The target is the tetrapyrrole biosynthesis glutamyl-tRNA reductase dimerisation domain-containing protein from Candidatus Giovannonibacteria.

Target sequence: MENNKNKLIEFLKIEKLPAKEREEILEKAEKRLNQVLINVIVENISDEDAIKIKKAMDGSDLRNIEEITAEITSKVPGLANKIEIAITEEMARFRTALNG

Starting minibinder sequence: MSVKEKVRKILQDLLEEVKEIADSNPDNKFSDDEKKEVRKKARKALDKIAKLNLDELTPEERFAIVIVIVFVRSAANGGSIPKNIISILIIFLA

Backbone model:
């Protein structure tokens, strides 16, 4: 649904830009947030566990990737909250960079 | 419809179904039966996505899908969904 996309557009304050420019900015936001997600998880798990996730990701078995990731991330207290904070802070930094 | 668009729809439908279950309770907590229903819905969504040609997605996009599913299941166990993170992650599959 477009509601979630519109929320990010409103947060970044890019509502009045042409549609093509908005889509380019959203693509950049997506890449930044994917990197933040990976960084937060890697920073909060052991190197051994990070290797396990990376090896699972080399395969195409999504259920296996999910099972391994769920087991590893369940060991990190408050991980969802840490991810939410990091994503929010990164989007706030991106908003500042976009709007000066 | 592209693989990424199909994934977005599956995850959006999952989130809407789970939100409806949560909204039926005044405290946004799940009963034991509702927890089972949410876990079942999350597994069905994962199964639907697993049948798609995932080679059209980047490893980062596949990982984002996994994280959404993991957190929907985790919310079923812990009682509430971190709405901002799931909504943001669905945007990135968009």
């Amino acid at each position: 649904m477009e509601n979630n996309k519109n929320k990010l557009i409103e947060f970044l304050k890019i509502e009045k830009l042409p549609a093509k420019e908005r889509e380019e900015i959203l693509e950049k936001a997506e890449k930044r947030l994917n990197q933040v997600l990976i960084n937060v998880i890697v920073e909060n798990i052991s190197d051994e566990d990070a290797i396990k996730i990376k090896k699972a990701m080399d395969g195409s078995d999504l259920r296996n990737i999910e099972e391994i990731t769920a087991e590893i991330t369940s060991k990190v207290p408050g991980l969802a909250n840490k991810i939410e904070i990091a994503i929010t802070e990164e989007m706030a930094r991106f908003r500042t960079a976009l709007n000066g | 419809m592209s693989v990424k668009e199909k994934v977005r729809k599956i995850l959006q439908d999952l989130l809407e179904e789970v939100k409806e279950i949560a909204d039926s309770n005044p405290d946004n907590k799940f009963s034991d039966d509702e927890k089972k229903e949410v876990r079942k819905k999350a597994r069905k969504a994962l199964d639907k996505i697993a049948k798609l040609n995932l080679d059209e997605l980047t490893p980062e996009e596949r990982f984002a899908i996994v994280i959404v599913i993991v957190f929907v299941r985790s919310a079923a166990n812990g009682g509430s969904i971190p709405k901002n993170i799931i909504s943001i992650l669905i945007i990135f599959l968009a």

All structures and rankings here come from computational prediction, with no measurement behind them.

## Variant 1: D47S, L54E, V70N

D47S in helix 2, L54E in the following loop and V70N in helix 3 together rank far worse than the starting design. Originally, binder D47 forms a salt bridge with target R63, L54 rests on target L62, and V70 meets target E66 and A70. The variant cannot be placed reliably on the target, so its contacts are unknown. Putting a charge against a leucine is one plausible cost. The starting design remains the running best.

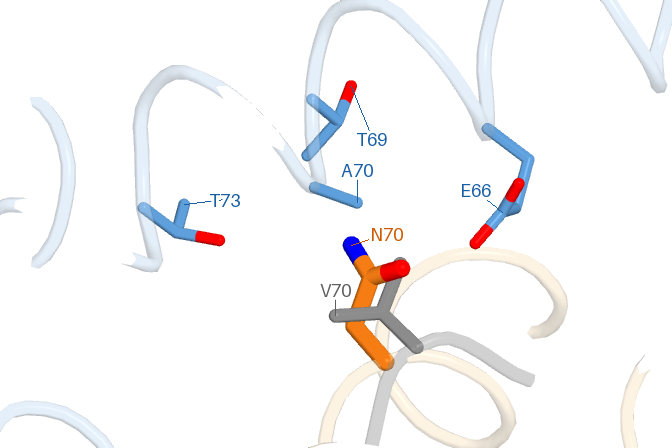
V70N, with the old side chain in gray, the new one in orange, and target E66, T69, A70 and T73 in blue. Here and below, any dashes link polar atoms that lie close in one sampled model; only those that persist from model to model count as bonds in the text.

## Variant 2: R43H, V70A

Predicted affinity falls sharply with R43H in helix 2 and V70A in helix 3, and neither is kept. Histidine eases a close approach of like charges with target R63, but hardly contacts it. Alanine still meets target E66 and A70 and adds T69, while binder V66 loses target L62. The smaller side chain may let helix 3 settle less favorably, though the contacts do not explain so large a drop.

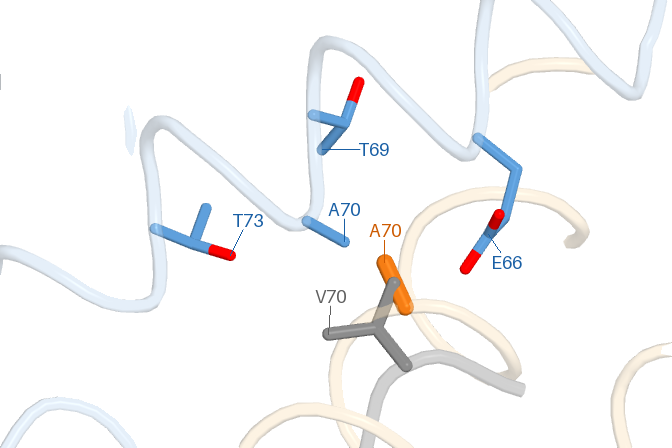
V70A beside target E66, T69, A70 and T73.

## Variant 3: F71V, F92L

Combining F71V in helix 3 with F92L in helix 4 leaves the ranking about level. Binder F71 lies against target A80 and I83, whereas valine only grazes I83. Binder F92 spans target A29, E30 and L33, and leucine keeps just L33. Neither ring seems essential, although new contacts elsewhere, such as binder I85 with target A80, may compensate. The starting design stays.

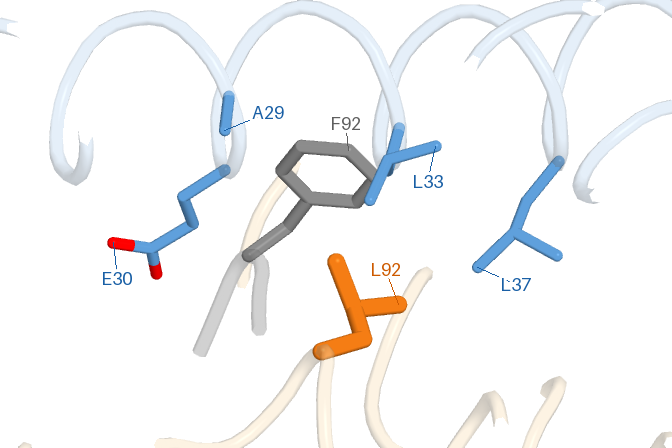
F92L near target A29, E30, L33 and L37, with the old binder overlaid on the new pose.

## Variant 4: A64I, G78E

With A64I and G78E, both in helix 3, predicted binding is stronger. Alanine scarcely reaches target N34 and L37, while isoleucine fits against both and I38, covering a largely hydrophobic patch. Glycine has no stable contact, but glutamate hydrogen-bonds to the backbone of target G78, L79 and A80. Here a target loop enters a helix, whose first turn typically offers free NH groups that suit a carboxylate. Either change could account for the gain, and both enter the running best.

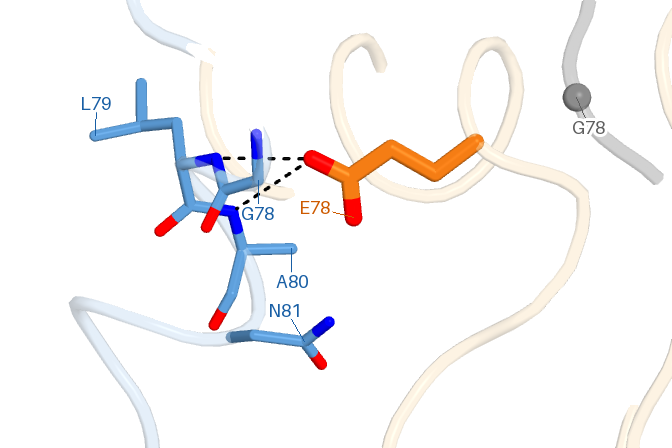
Binder G78E beside target G78, L79, A80 and N81.

## Variant 5: P59A, I67E

The helix 3 pair P59A and I67E is predicted to destabilize the complex greatly, and is dropped. Binder P59 has only a glancing contact with target M57 to lose. Binder I67, however, sits among target L37, I38 and I41, and glutamate remains against L37 and I41. Burying a carboxylate among hydrocarbon side chains is the likelier penalty. Binder D47 also loses its salt bridge to target R63.

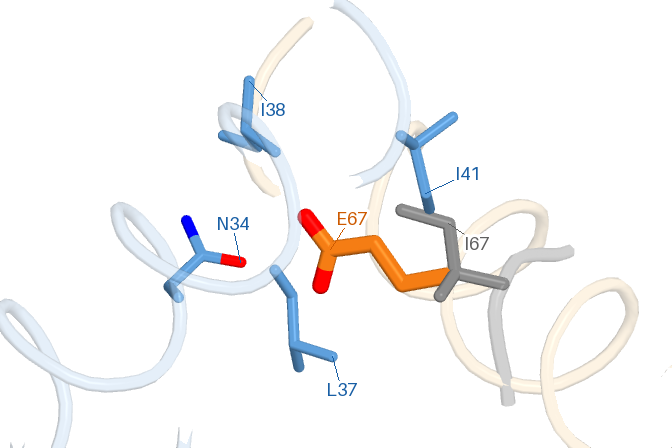
I67E among target N34, L37, I38 and I41.

## Variant 6: R8G, A50P

R8G in helix 1 and A50P in helix 2 rank far below the running best. Glycine gives up a salt bridge to target E30, and proline loses alanine's contact with target R63. Both may also weaken the binder's fold, since glycine adds flexibility and proline lacks the backbone NH that a helix uses for hydrogen bonding. Variant 4 stands.

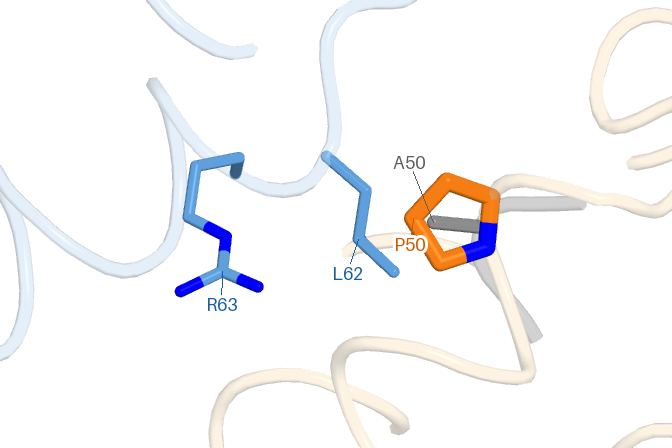
A50P opposite target L62 and R63.

## Variant 7: I85V, I90A, F92K

Predicted affinity rises when helix 4 takes I85V, I90A and F92K. Valine keeps target E84 but loses I87, and position 90 touches target N4 before and after. Binder F92 contacts target L8, A29, E30, L33 and M91; lysine instead lies along L33, N34 and L37 and hydrogen-bonds to N34. Its long carbon chain and polar tip plausibly suit this mixed surface, though its contribution is not isolated. Binder I88 also gains target L33, and binder V66 regains target L62. All three changes carry forward.

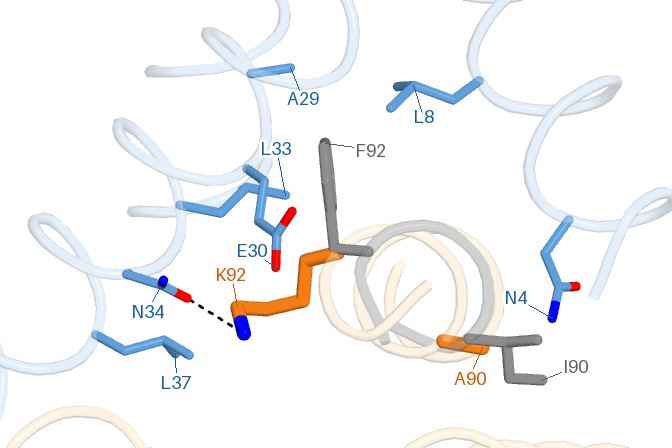
F92K and I90A with target N4, L8, A29, E30, L33, N34 and L37.

## Variant 8: Q12F, K92V

Q12F in helix 1 and K92V in helix 4 make little difference to predicted binding. Position 12 trades target M1 for N4. Valine holds target L33 and N34, but loses L37 and the hydrogen bond to N34. That bond therefore looks dispensable, unless the new phenylalanine offsets its loss. Variant 7 remains the running best.

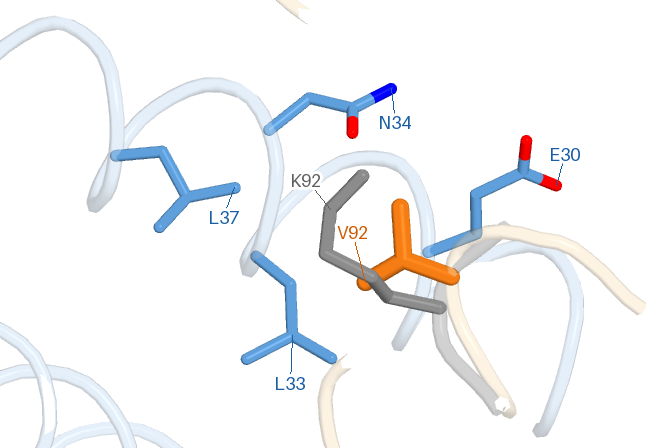
K92V alongside target E30, L33, N34 and L37.

## Variant 9: L46M, P82N

L46M in helix 2 and P82N in the loop before helix 4 are predicted to stabilize the complex. Methionine keeps leucine's contacts with target L62 and E66 and adds R63, probably helped by its longer, flexible chain. Asparagine stays against target E84 and adds a hydrogen bond from its own backbone, which has the NH that proline lacks. Both are plausible gains, and the variant becomes the running best.

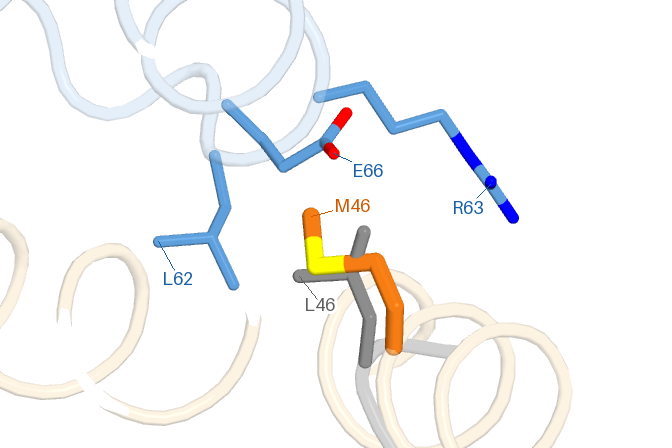
L46M against target L62, R63 and E66.

## Variant 10: F63L, S87D, I91F

The design ranks worse with F63L in helix 3 plus S87D and I91F in helix 4. Leucine retains target I38 and M57 but loses I53. Aspartate exchanges serine's hydrogen bond to target N4 for a salt bridge with K7. The ring at 91 keeps target N4, K5 and L8 and extends to L26, E30 and L33. Meanwhile, binder M46 loses target L62 and R63, so the local gains may come at the expense of the overall fit. None of the changes is kept.

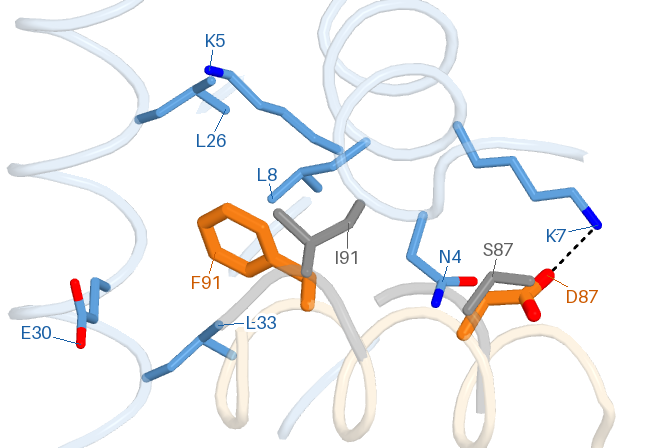
I91F and S87D with target N4, K5, K7, L8, L26, E30 and L33.

## Variant 11: R62Q, F63L

Predicted affinity holds roughly steady with R62Q and F63L in helix 3, so the running best is unchanged. Position 62 moves from target S60 to L62 and I65. Leucine at 63 keeps target I53 and M57, this time losing I38. Its tolerance here suggests that the helix 4 changes contribute to the decline in variant 10, although R62Q could be masking a cost.

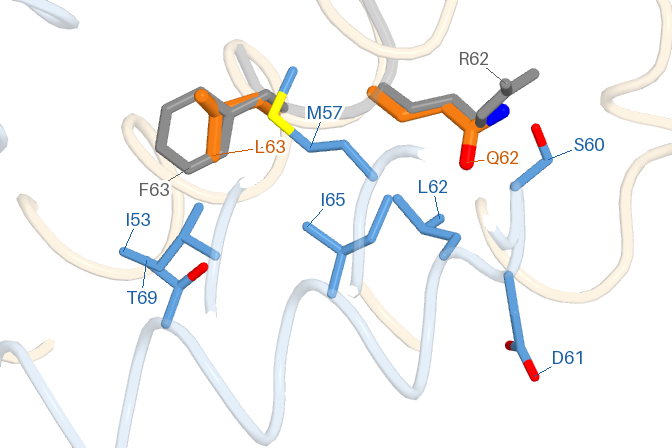
F63L and R62Q near target I53, M57, S60, L62 and I65.

## Variant 12: I65M, L89V

Predicted binding is much weaker after I65M in helix 3 and L89V in helix 4, and both are set aside. Binder I65 touches target L62, while methionine finds no lasting partner. Binder L89 bridges target L37 and I87, but the shorter valine only brushes I87. Both positions remain hydrophobic yet lose packing, which suggests that shape and reach matter at one or both.

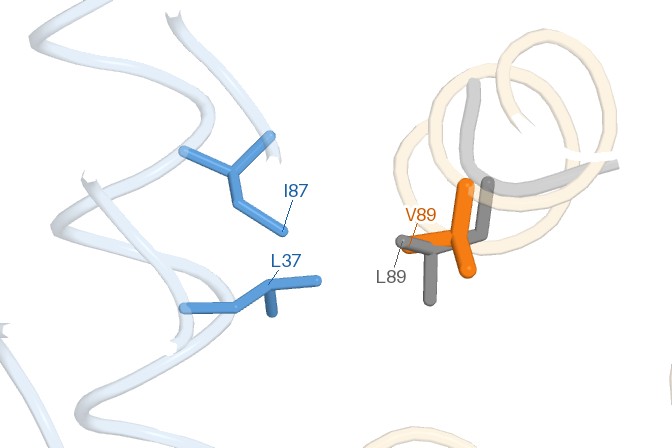
L89V with target L37 and I87.

## Variant 13: D47E, V70Q, A94S

D47E in helix 2, V70Q in helix 3 and A94S at the C-terminus rank about even with the running best and are not adopted. Despite having the same charge, glutamate loses aspartate's salt bridge to target R63. Glutamine keeps target A70 and hydrogen-bonds to T73, while serine reaches target M1 from a previously unengaged position. Gains and losses may cancel. Position 70 can evidently accept a polar residue, so polarity there is not enough to explain variant 1.

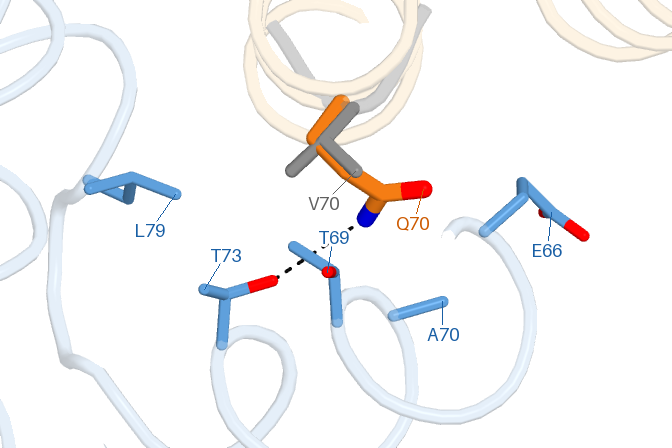
V70Q beside target E66, T69, A70, T73 and L79.

## Variant 14: I64L, E78S

Predicted affinity falls with I64L and E78S in helix 3. Leucine meets target N34, L37 and I38 just as isoleucine does. Serine makes no persistent contact, whereas binder E78 in the running best hydrogen-bonds to the backbone of target L79, A80 and N81. Losing this helix cap is the more visible explanation, though leucine's different branching could also matter. Neither change is retained.

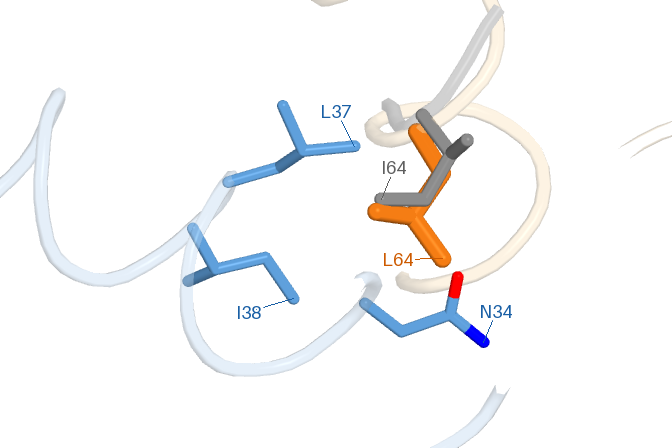
I64L against target N34, L37 and I38.

## Variant 15: R62L, F63W

Placing R62L and F63W in helix 3 weakens predicted binding. Leucine keeps target S60 and adds M57 and I65. Tryptophan covers phenylalanine's partners, target I38, I53 and M57, and also reaches I41 and V42. Elsewhere, binder M46 loses target L62, and binder E16 loses its hydrogen bond to target N4. The bulkier ring may shift the binder, but the local contacts alone do not explain the result. Variant 9 stays in place.

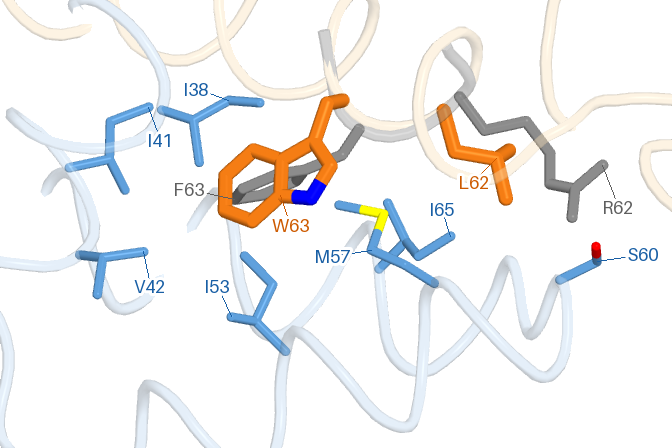
F63W and R62L among target I38, I41, V42, I53, M57, S60 and I65.

## Variant 16: P59R, I67V, E78I

Three helix 3 changes, P59R, I67V and E78I, are predicted to destabilize the complex and are discarded. Arginine turns a marginal contact with target M57 into a fuller one and forms a salt bridge with D58. Valine keeps target L37 and I41 but no longer reaches I38. Isoleucine still touches target G78 and A80, but its side chain cannot make glutamate's hydrogen bonds. The losses at 67, 78 or both apparently outweigh the new charge pair.

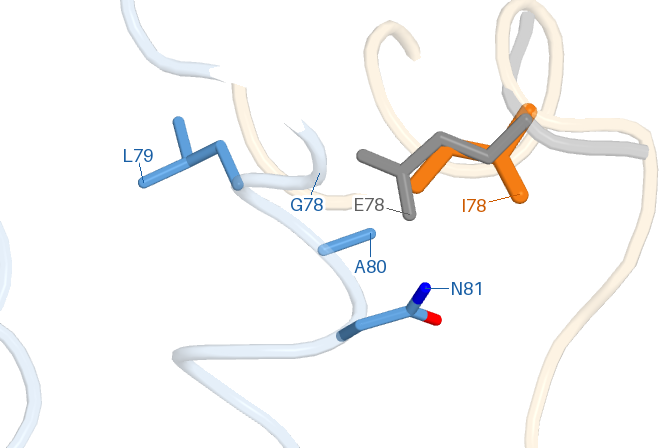
E78I beside target G78, L79, A80 and N81.

## Variant 17: R62L, I65V, K92Q

R62L and I65V in helix 3, with K92Q in helix 4, rank worse and do not carry forward. Binder positions 62 and 65 keep their respective partners, target S60 and L62. Glutamine retains target L33 but loses L37 and the hydrogen bond to N34. Variant 8 tolerates those same losses, so they are an incomplete explanation. Looser packing elsewhere may contribute, as binder V66 loses target L62 and binder M46 loses target R63.

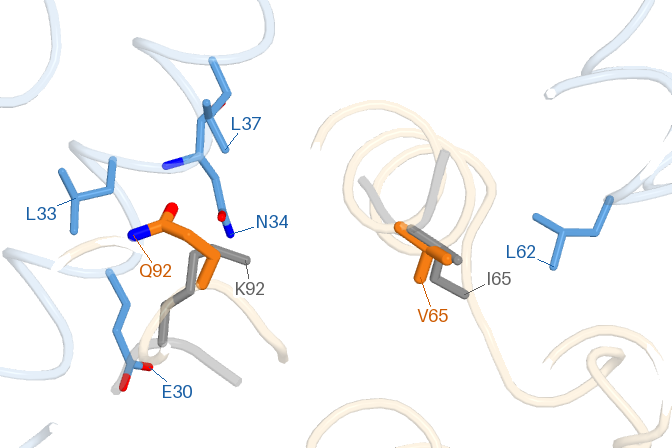
K92Q and I65V with target E30, L33, N34, L37 and L62.

## Variant 18: M46Q, E60V, N82H

With M46Q in helix 2, E60V in helix 3 and the loop change N82H, predicted affinity falls steeply. Glutamine hydrogen-bonds to target E66 but gives up methionine's contacts with L62 and R63. Valine largely loses glutamate's contact with target I38. Histidine preserves the backbone hydrogen bond to target E84 without asparagine's packing. Reduced packing at these sites probably outweighs the added hydrogen bond, and the changes are rejected.

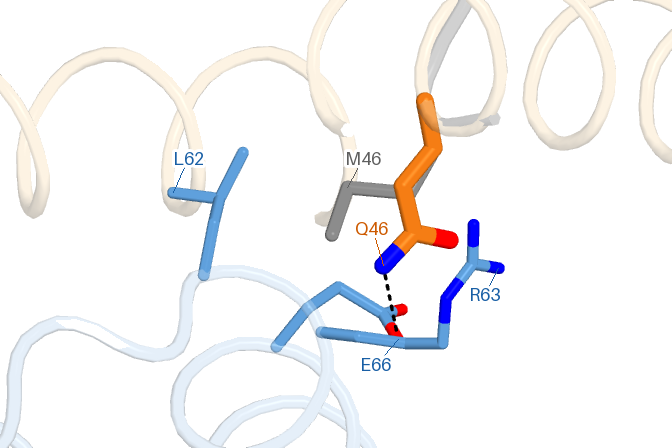
M46Q opposite target L62, R63 and E66.

## The resulting design

Variant 9 is the overall best, ranking far better than the start with a confidently predicted interface. It carries L46M, A64I, G78E, P82N, I85V, I90A and F92K.

Final sequence: MSVKEKVRKILQDLLEEVKEIADSNPDNKFSDDEKKEVRKKARKAMDKIAKLNLDELTPEERFIIVIVIVFVRSAANEGSINKNVISILAIKLA

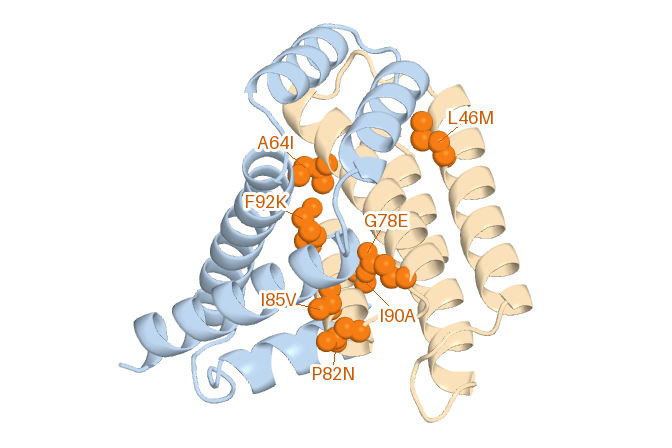
The final complex, with the target in pale blue, the binder in pale orange and the side chains that differ from the start as orange spheres.

## What this target wants

Every variant combines changes, so preferences at single positions are inferences. The predictions favor a hydrophobic face on binder helix 3: isoleucines at 64 and 67 against the target's L37, I38 and I41 patch, and phenylalanine or possibly leucine at 63 toward target I53 and M57. Binder M46, L54, I65 and V66 supply nonpolar side chains around target L62, while leucine at 89 has the reach to bridge target L37 and I87.

The favored polar features are glutamate at binder 78, capping the target helix that begins at L79, and asparagine at 82, offering a backbone NH to target E84. There appears to be some freedom at 92, with lysine or valine against target L33, and at 70, with valine or glutamine against target A70.

The predictions disfavor variants that put charge at binder 54 or 67, introduce glycine or proline within helices, remove the carboxylate at 78, shorten 89 or make 46 polar. Larger aromatics at 63 and 91 add contacts yet appear in lower-ranked variants, so extra bulk is best judged by whether the rest of the modelled interface stays seated.